The binder covers a stretch of β-sheet on its target, a VOC family protein from Pseudomonadota, together with the neighboring loops and a small piece of helix. The strands present methionine, leucine and aromatic side chains interspersed with glycines, while the rim is more polar and includes positively charged residues.

Target sequence: MIDHIGLTVADYARSRAFYERALAPLGYRLVMELTPEQTGGSYHGGGFGDGKPDFWIGAGRDGQTPTTSMHVAFAANSRAAVDAFHAAALAAGARDNGAPGLRPDYHANYYGAFVIDPDGHNIEAVCHLPEDASR

The binder is a helical miniprotein of 83 residues, with this starting sequence: SDAEDAKMNPIELAEQALRLIEELERKIEAKGATEAERELILRLEWFHYFYDLIAHSPQGSRAEKKRAIRAFIRLLRAEIEAQ

A model of the two together, with the target as the first chain:
């Protein structure tokens, strides 16, 4: 089990606003935030989770290069949550990278959606449950 | 001490912060931790995730990292003293 993950982002406020909207259908909230005043400098950080923050974004001031070529998949409890994730992410400014749908080449119930975040990361939501389980 | 902290690199400082959180936890448990105090420890551990990310990042200014983590350490030392 991954305990937590952190991404360096180019623009903290932009990425925070994006993930607040995109991850809300999955039950994620911004549960921790660290401002430059709190870090004694220019670091700005945010931890997202459903309880424990396991998905972190952060930005510093000194020319940090954003994390590149990342793929992160969030587990969803229903196909409706996958659909809502995709719609919310696109409304928040993501690029489409795969509309919600079955991926039978993976397995029969693999239902996933993909977007590209503001820094170019491939963000996925996936549900493995049969269609009836989302009722 | 603050003088000893000044000599540490960012990774050493992040490790020091974790040790101070553990010390604080031991102190509040020894006197019968309240629910509010257990929540404080949890939030401090969550803050440490971010400082650990900063410390181990291959990028970023060493001085900026140290400033951030040392500010957190000073907060932790003050909280321990208040116990």
């Amino acid at each position: 089990m991954i305990d937590h993950i952190g991404l360096t982002v180019a623009d903290y406020a932009r990425s925070r606003a994006f993930y607040e909207r995109a991850l809300a259908p999955l039950g994620y909230r911004l549960v921790m935030e660290l401002t430059p005043e709190q870090t004694g400098g220019s670091y700005h950080g945010g931890g997202f989770g459903d309880g424990k923050p396991d998905f972190w974004i952060g930005a510093g001031r000194d020319g940090q290069t954003p994390t590149t070529s990342m793929h992160v998949a969030f587990a969803a409890n229903s196909r409706a949550a996958v659909d809502a994730f995709h719609a919310a992410a696109l409304a928040a400014g993501a690029r489409d990278n795969g509309a919600p749908g079955l991926r039978p080449d993976y397995h029969a119930n693999y239902y996933g959606a993909f977007v590209i975040d503001p820094d170019g990361h491939n963000i996925e939501a996936v549900c493995h449950l049969p269609e009836d389980a989302s009722r | 001490s603050d003088a000893e902290d000044a000599k540490m690199n960012p990774i050493e400082l992040a490790e020091q912060a974790l040790r101070l959180i553990e010390e604080l936890e031991r102190k509040i448990e020894a006197k019968g931790a309240t629910e509010a105090e257990r929540e404080l420890i949890l939030r401090l551990e969550w803050f440490h995730y971010f400082y650990d990310l900063i410390a181990h990042s291959p990028q970023g200014s060493r001085a900026e990292k140290k400033r951030a983590i040392r500010a957190f350490i000073r907060l932790l030392r003050a909280e321990i003293e208040a116990q």

Every structure and outcome here comes from computation, and none has been measured in an experiment. Each step makes a change in the binder and compares it with the running best. At first that is the starting design, which the calculation cannot place on the target with confidence.

## Step 1: Trp46Gln

Trp46Gln reduces predicted binding and is dropped. It replaces a broad aromatic ring in the binder's third helix with a smaller, polar amide. Losing nonpolar surface may be the cost, but neither design is placed reliably enough to compare contacts.

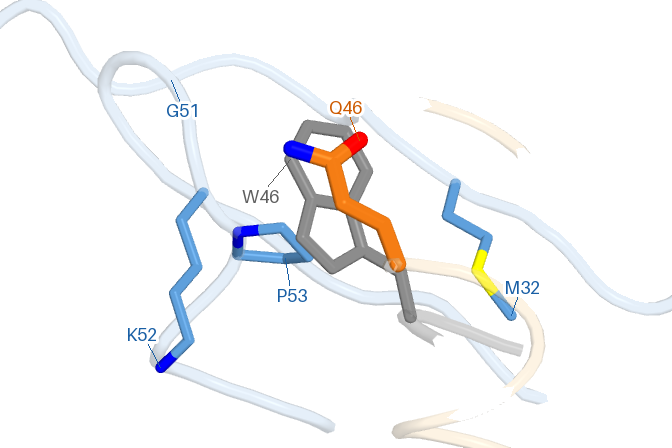
Trp46Gln, with the old side chain in gray, the new one in orange, and target Met32, Gly51, Lys52 and Pro53 in blue. Only one of the repeated predictions is pictured each time, with dashes for its possible hydrogen bonds; some don't hold up in repeat predictions, and the text doesn't count them.

## Step 2: Ile54Trp

Ile54Trp ranks worse than the starting design. Farther along helix 3, a compact aliphatic residue gives way to the largest aromatic one. The ring may be hard to accommodate, although the binder's position is uncertain both before and after.

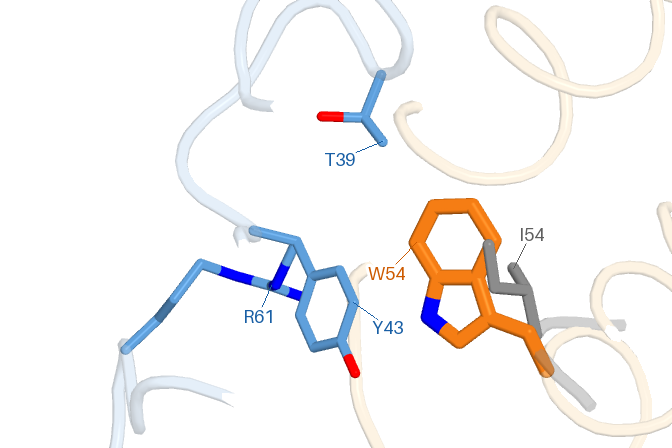
Ile54Trp near target Thr39, Tyr43 and Arg61, with the old binder laid onto the new pose.

## Step 3: Glu64Thr

The calculation disfavors Glu64Thr. This change in helix 4 shortens the side chain, removes its negative charge and adds a branch next to the backbone. Without a dependable model of either complex, those effects cannot be separated.

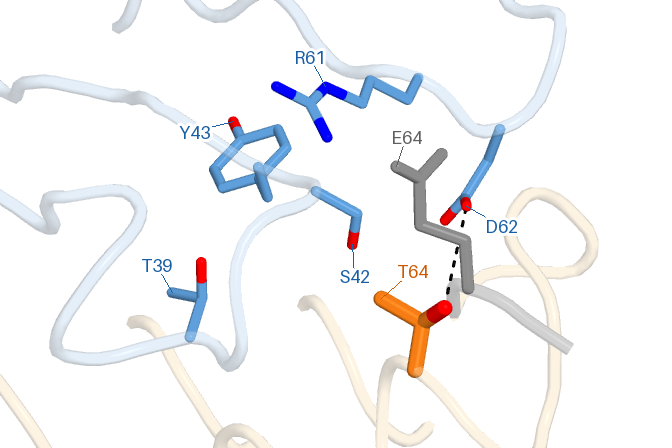
Glu64Thr with target Thr39, Ser42, Tyr43, Arg61 and Asp62.

## Step 4: Phe50Leu

With Phe50Leu, predicted binding is reduced. Leucine keeps this helix 3 position hydrophobic but lacks the flat face of phenylalanine. That suggests size or shape matters here, though there are no trustworthy contacts to confirm it.

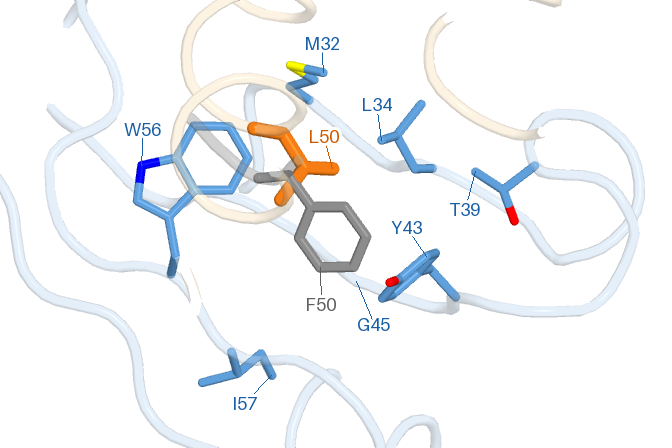
Phe50Leu among target residues including Leu34, Tyr43, Gly45 and Trp56.

## Step 5: Ala68Ser

Ala68Ser ranks worse, so alanine stays. Serine adds a hydroxyl to a small side chain in helix 4 and is generally less comfortable in a helix. Either property could be responsible, as the binder's placement remains unresolved.

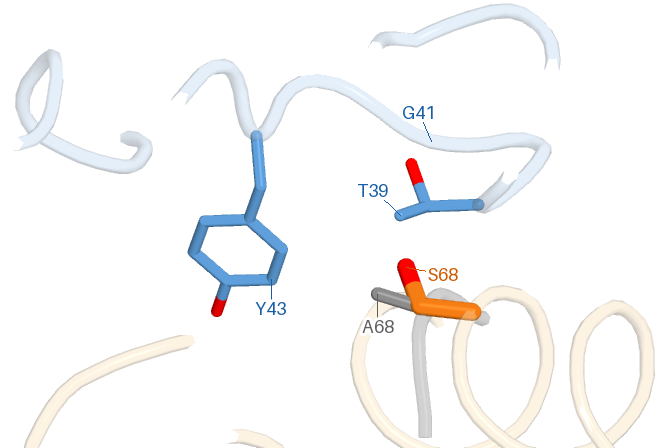
Ala68Ser beside target Thr39, Gly41 and Tyr43.

## Step 6: Ile54Thr

Ile54Thr is disfavored, leaving the starting design as the running best. Threonine is branched like isoleucine but smaller and more polar. Together with the tryptophan result, this hints at a preference for a modest nonpolar residue, though none of these designs docks convincingly.

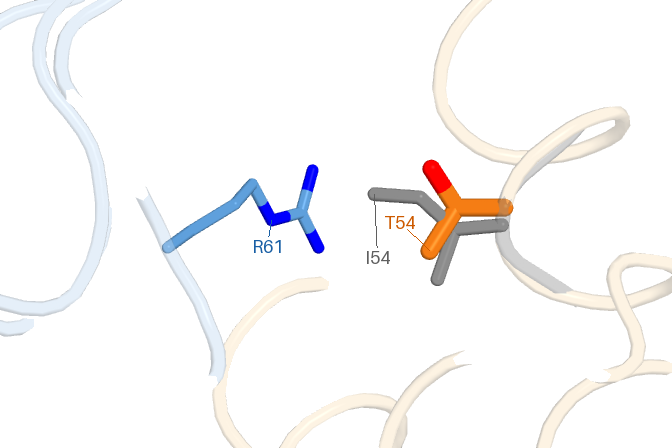
Ile54Thr near target Arg61, with the old binder superimposed on the new pose.

## Step 7: Glu64Asp

Glu64Asp improves predicted binding and is carried forward. Where the glutamate design has no settled position, this one is placed with confidence. Binder Asp64 rests against target Ser42, Tyr43 and Arg61, forming a salt bridge with the arginine.

Aspartate keeps the negative charge on a side chain shorter by one methylene. Since threonine is also short yet ranks worse, the likely advantage is a carboxylate held at a suitable distance from the helix.

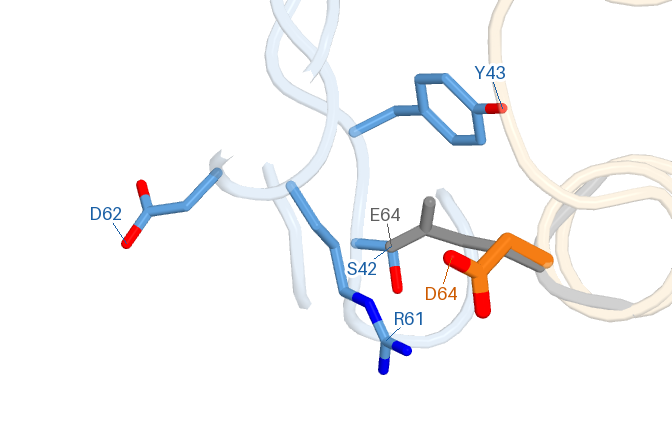
Glu64Asp with target Ser42, Tyr43, Arg61 and Asp62.

## Step 8: Tyr49Thr

Tyr49Thr ranks better and joins Glu64Asp in the running best. In helix 3, the tyrosine contacts target His4, Lys52 and Trp56. Threonine keeps His4 and Trp56 and gives up Lys52, while binder Leu53, one turn along, now reaches target His4.

A plausible reading is that the smaller residue lets this part of the helix settle more comfortably. A change can lose a contact of its own and still help its neighbors.

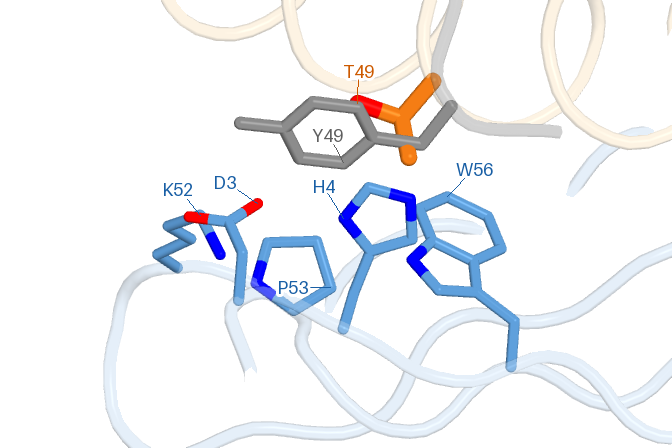
Tyr49Thr with target Asp3, His4, Lys52, Pro53 and Trp56.

## Step 9: Arg43Tyr

Predicted binding is sharply reduced by Arg43Tyr. In the running best, this helix 3 arginine lies against target Met32; with tyrosine, the binder can no longer be placed reliably. A rigid ring may be a poor substitute for a long, flexible chain with a charged tip.

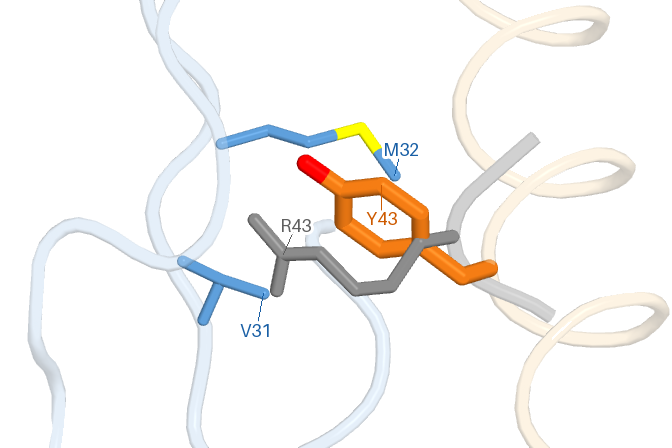
Arg43Tyr beside target Val31 and Met32.

## Step 10: Phe50Leu

Phe50Leu, now tried on the design carrying Glu64Asp + Tyr49Thr, ranks far worse. Binder Phe50 sits among target Leu34, Tyr43, Gly45, Trp56 and Gly58, and the leucine variant has no well-defined docking.

Glycines have no side chain, so in a sheet they can leave a hollow between larger residues. Phenylalanine probably fills such a space better than leucine does, which would also fit the result in step 4.

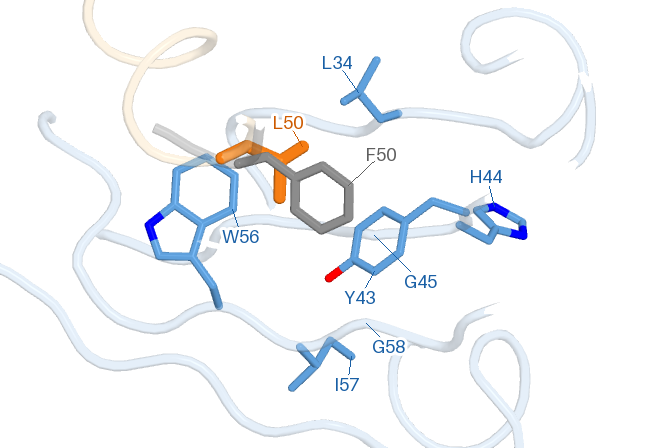
Phe50Leu among target residues including Leu34, Tyr43, Gly45, Trp56 and Gly58.

## Step 11: Arg67Gln

Arg67Gln is strongly disfavored. Binder Arg67, in helix 4, lies close to target Arg61, so a neutral residue might be expected to relieve repulsion between the positive charges. Instead, the whole arrangement becomes uncertain. The contacts do not explain this result.

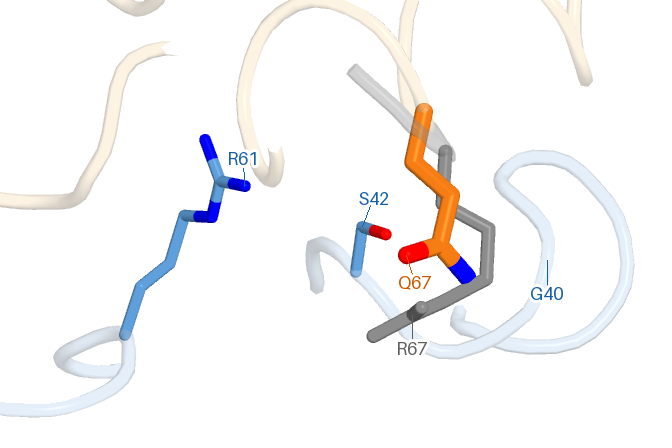
Arg67Gln near target Gly40, Ser42 and Arg61.

## Step 12: Arg43Phe

Arg43Phe greatly reduces predicted binding. Aromatic rings often pair well with methionine, but replacing the arginine next to target Met32 leaves no reliable complex. As phenylalanine fares like tyrosine, the tyrosine hydroxyl is unlikely to be the sole problem in step 9.

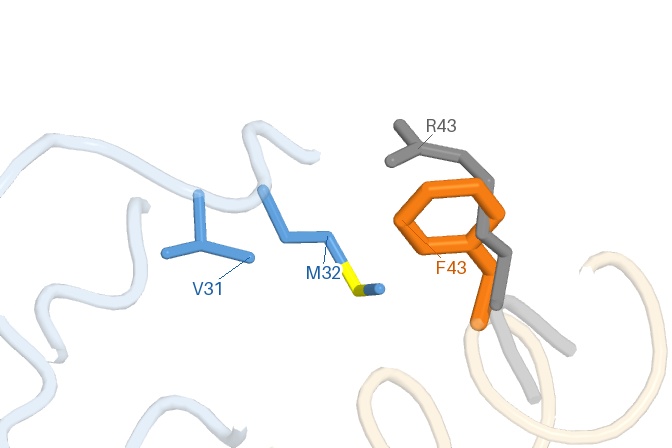
Arg43Phe beside target Val31 and Met32.

## Step 13: Arg43Ile

Arg43Ile ranks far below the running best. Isoleucine offers target Met32 a nonpolar partner without a bulky ring, yet confidence in the binder's position is lost again. Hydrophobic surface alone apparently cannot replace what arginine supplies.

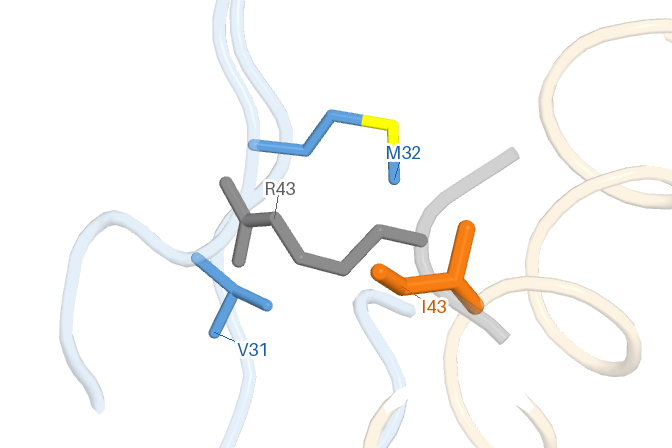
Arg43Ile with target Val31 and Met32.

## Step 14: Ile54Phe

The calculation strongly disfavors Ile54Phe. Binder Ile54 leans on target Tyr43, whereas the phenylalanine variant finds no clear seat on the target. Both aromatic replacements at this position rank worse, suggesting limited room beside the tyrosine.

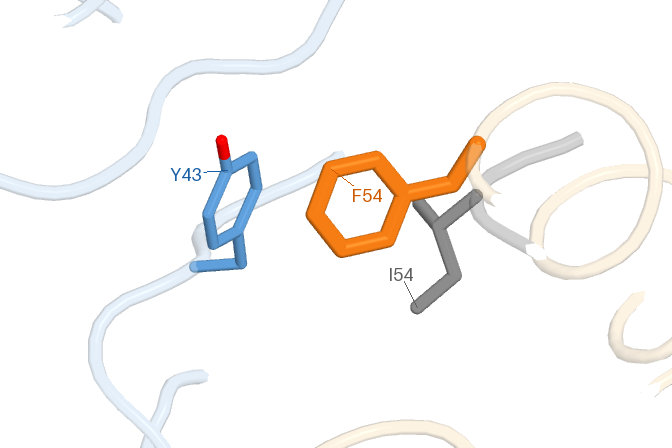
Ile54Phe next to target Tyr43.

## Step 15: Arg43Lys

With Arg43Lys, predicted binding is greatly reduced. Lysine preserves the positive charge and much of the length, but its design cannot be docked with confidence. The arginine's contact with target Met32 does not explain such selectivity. By inference, its flat guanidinium group matters, perhaps for reach or hydrogen bonding.

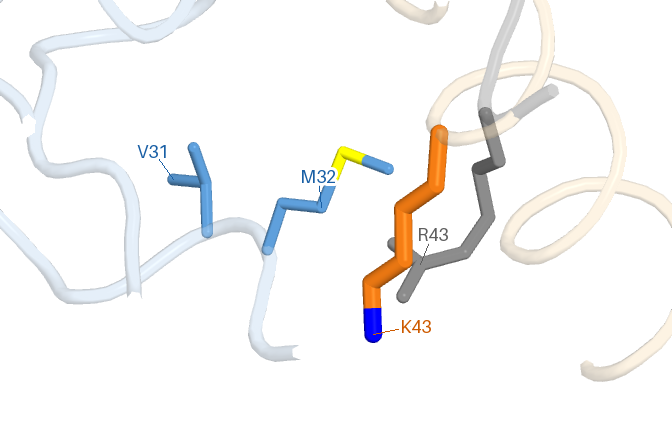
Arg43Lys near target Val31 and Met32.

## Step 16: Thr49Val

Thr49Val ranks far worse. Binder Thr49 touches target His4 and Trp56, and swapping its hydroxyl for a methyl leaves the binding mode uncertain. The two side chains have nearly the same shape, so polarity is the likely difference. Tyrosine, which supports a defined complex here, also has a hydroxyl, but no specific hydrogen bond is identified for either it or threonine.

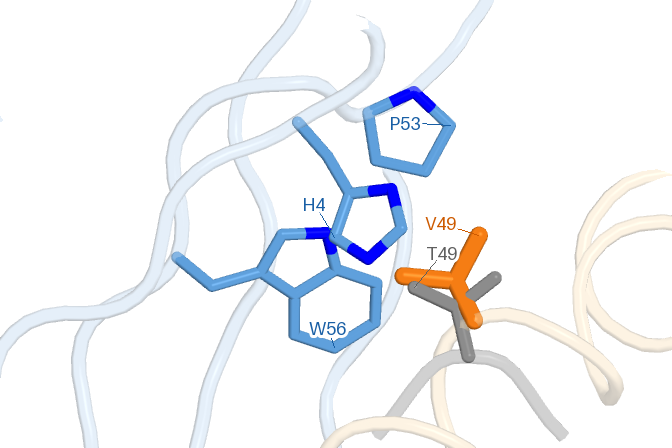
Thr49Val with target His4, Pro53 and Trp56.

## Step 17: Ile54Val

Ile54Val leaves predicted binding essentially unchanged, and the running best keeps isoleucine. Both residues contact target Tyr43, so the extra carbon of isoleucine seems dispensable. Set beside threonine and the aromatics, valine supports the idea that this position needs to be compact and nonpolar.

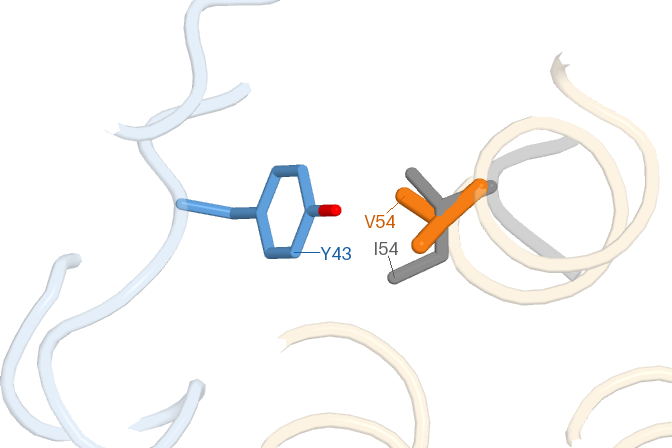
Ile54Val next to target Tyr43.

## Step 18: Phe47Ala

Phe47Ala greatly improves predicted binding and enters the running best. Despite losing its ring, this helix 3 position still contacts target Met32 and Leu34. Elsewhere, binder Arg43 gains a hydrogen bond to the backbone of target Val31, and binder Asp64 regains contact with target Tyr43.

Gains in both helices suggest that the ring props the binder slightly out of position, and that a methyl group lets it fit better. Phe50, just one turn away, resists being made smaller, so neighboring positions can have opposite needs.

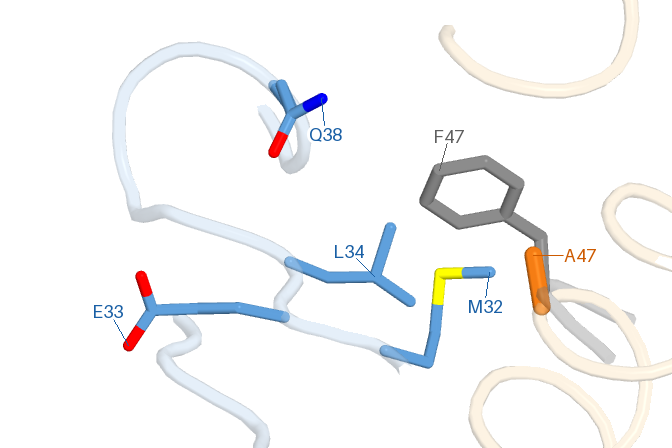
Phe47Ala with target Met32, Glu33, Leu34 and Gln38.

## Step 19: Arg67Glu

Arg67Glu ranks worse and is not kept. In the running best, binder Arg67 touches target Gly40 and hydrogen bonds to its backbone, despite the nearby positive charge of target Arg61. Glutamate instead contacts target Gly41 and forms a salt bridge with Arg61.

The effects spread. Binder Phe50 picks up target His44 and Gly58, but binder Asp64 loses its hydrogen bond to target Ser42 and its packing against Ser42 and Tyr43. The new salt bridge apparently does not repay these losses, possibly because the two acidic residues compete for the same arginine.

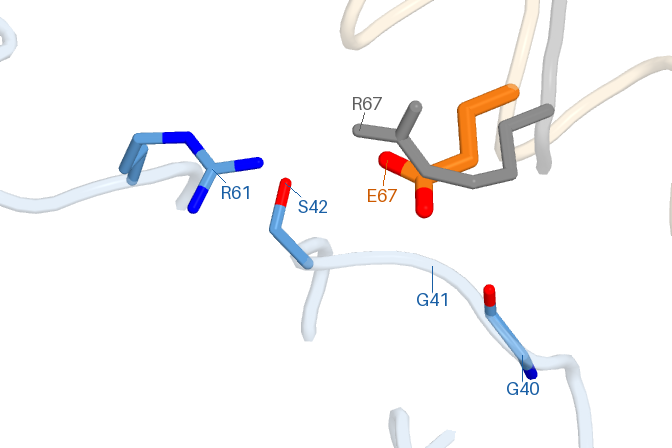
Arg67Glu with target Gly40, Gly41, Ser42 and Arg61.

## The final design

The best design overall carries Phe47Ala + Tyr49Thr + Glu64Asp. It ranks far better than the start, and its interface is predicted with moderate confidence.

Final sequence: SDAEDAKMNPIELAEQALRLIEELERKIEAKGATEAERELILRLEWAHTFYDLIAHSPQGSRADKKRAIRAFIRLLRAEIEAQ

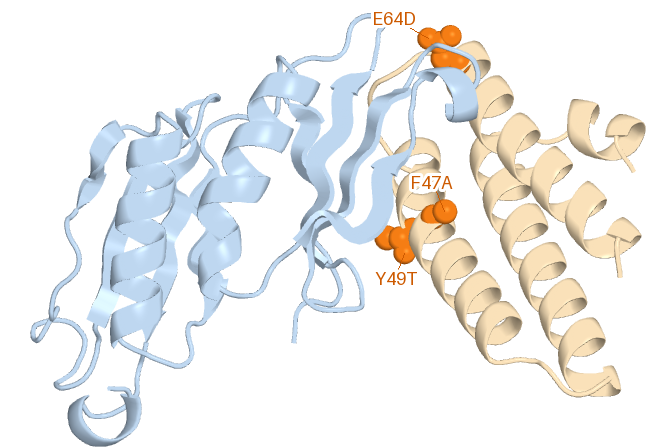
The final complex, with the target in pale blue, the binder in pale orange, and the side chains from Phe47Ala + Tyr49Thr + Glu64Asp as orange spheres.

## What this target wants from a binder

Along binder helix 3, the predictions favor large and small side chains matched to the sheet. Phe50 lies among target Leu34, Tyr43, Gly45 and Trp56, while binder Trp46 spans target Val31, Met32 and the loop from Gly51 to Pro53. Around these rings, the binder does best with alanine at 47, a small polar threonine at 49, and isoleucine or valine at 54.

At the edges, the predictions favor particular polar groups. Binder Arg43 and Arg67 hydrogen bond to the target backbone at Val31 and Gly40, respectively, and binder Asp64 engages target Ser42 and Arg61. Nearby, binder Ala68 fits against target Thr39 and Tyr43. Binder Tyr51, Leu53 and Gln59 also make contact, but their preferences are untested.

The changes to avoid, as far as the calculations show, are bulky rings at binder positions 47, 49 and 54, loss of the rings at 46 and 50, and added hydroxyls at 54 and 68. Even conservative swaps such as Arg43Lys and Thr49Val are heavily disfavored, and arginine is preferred at 67 over a neutral or acidic replacement despite the like charge beside it.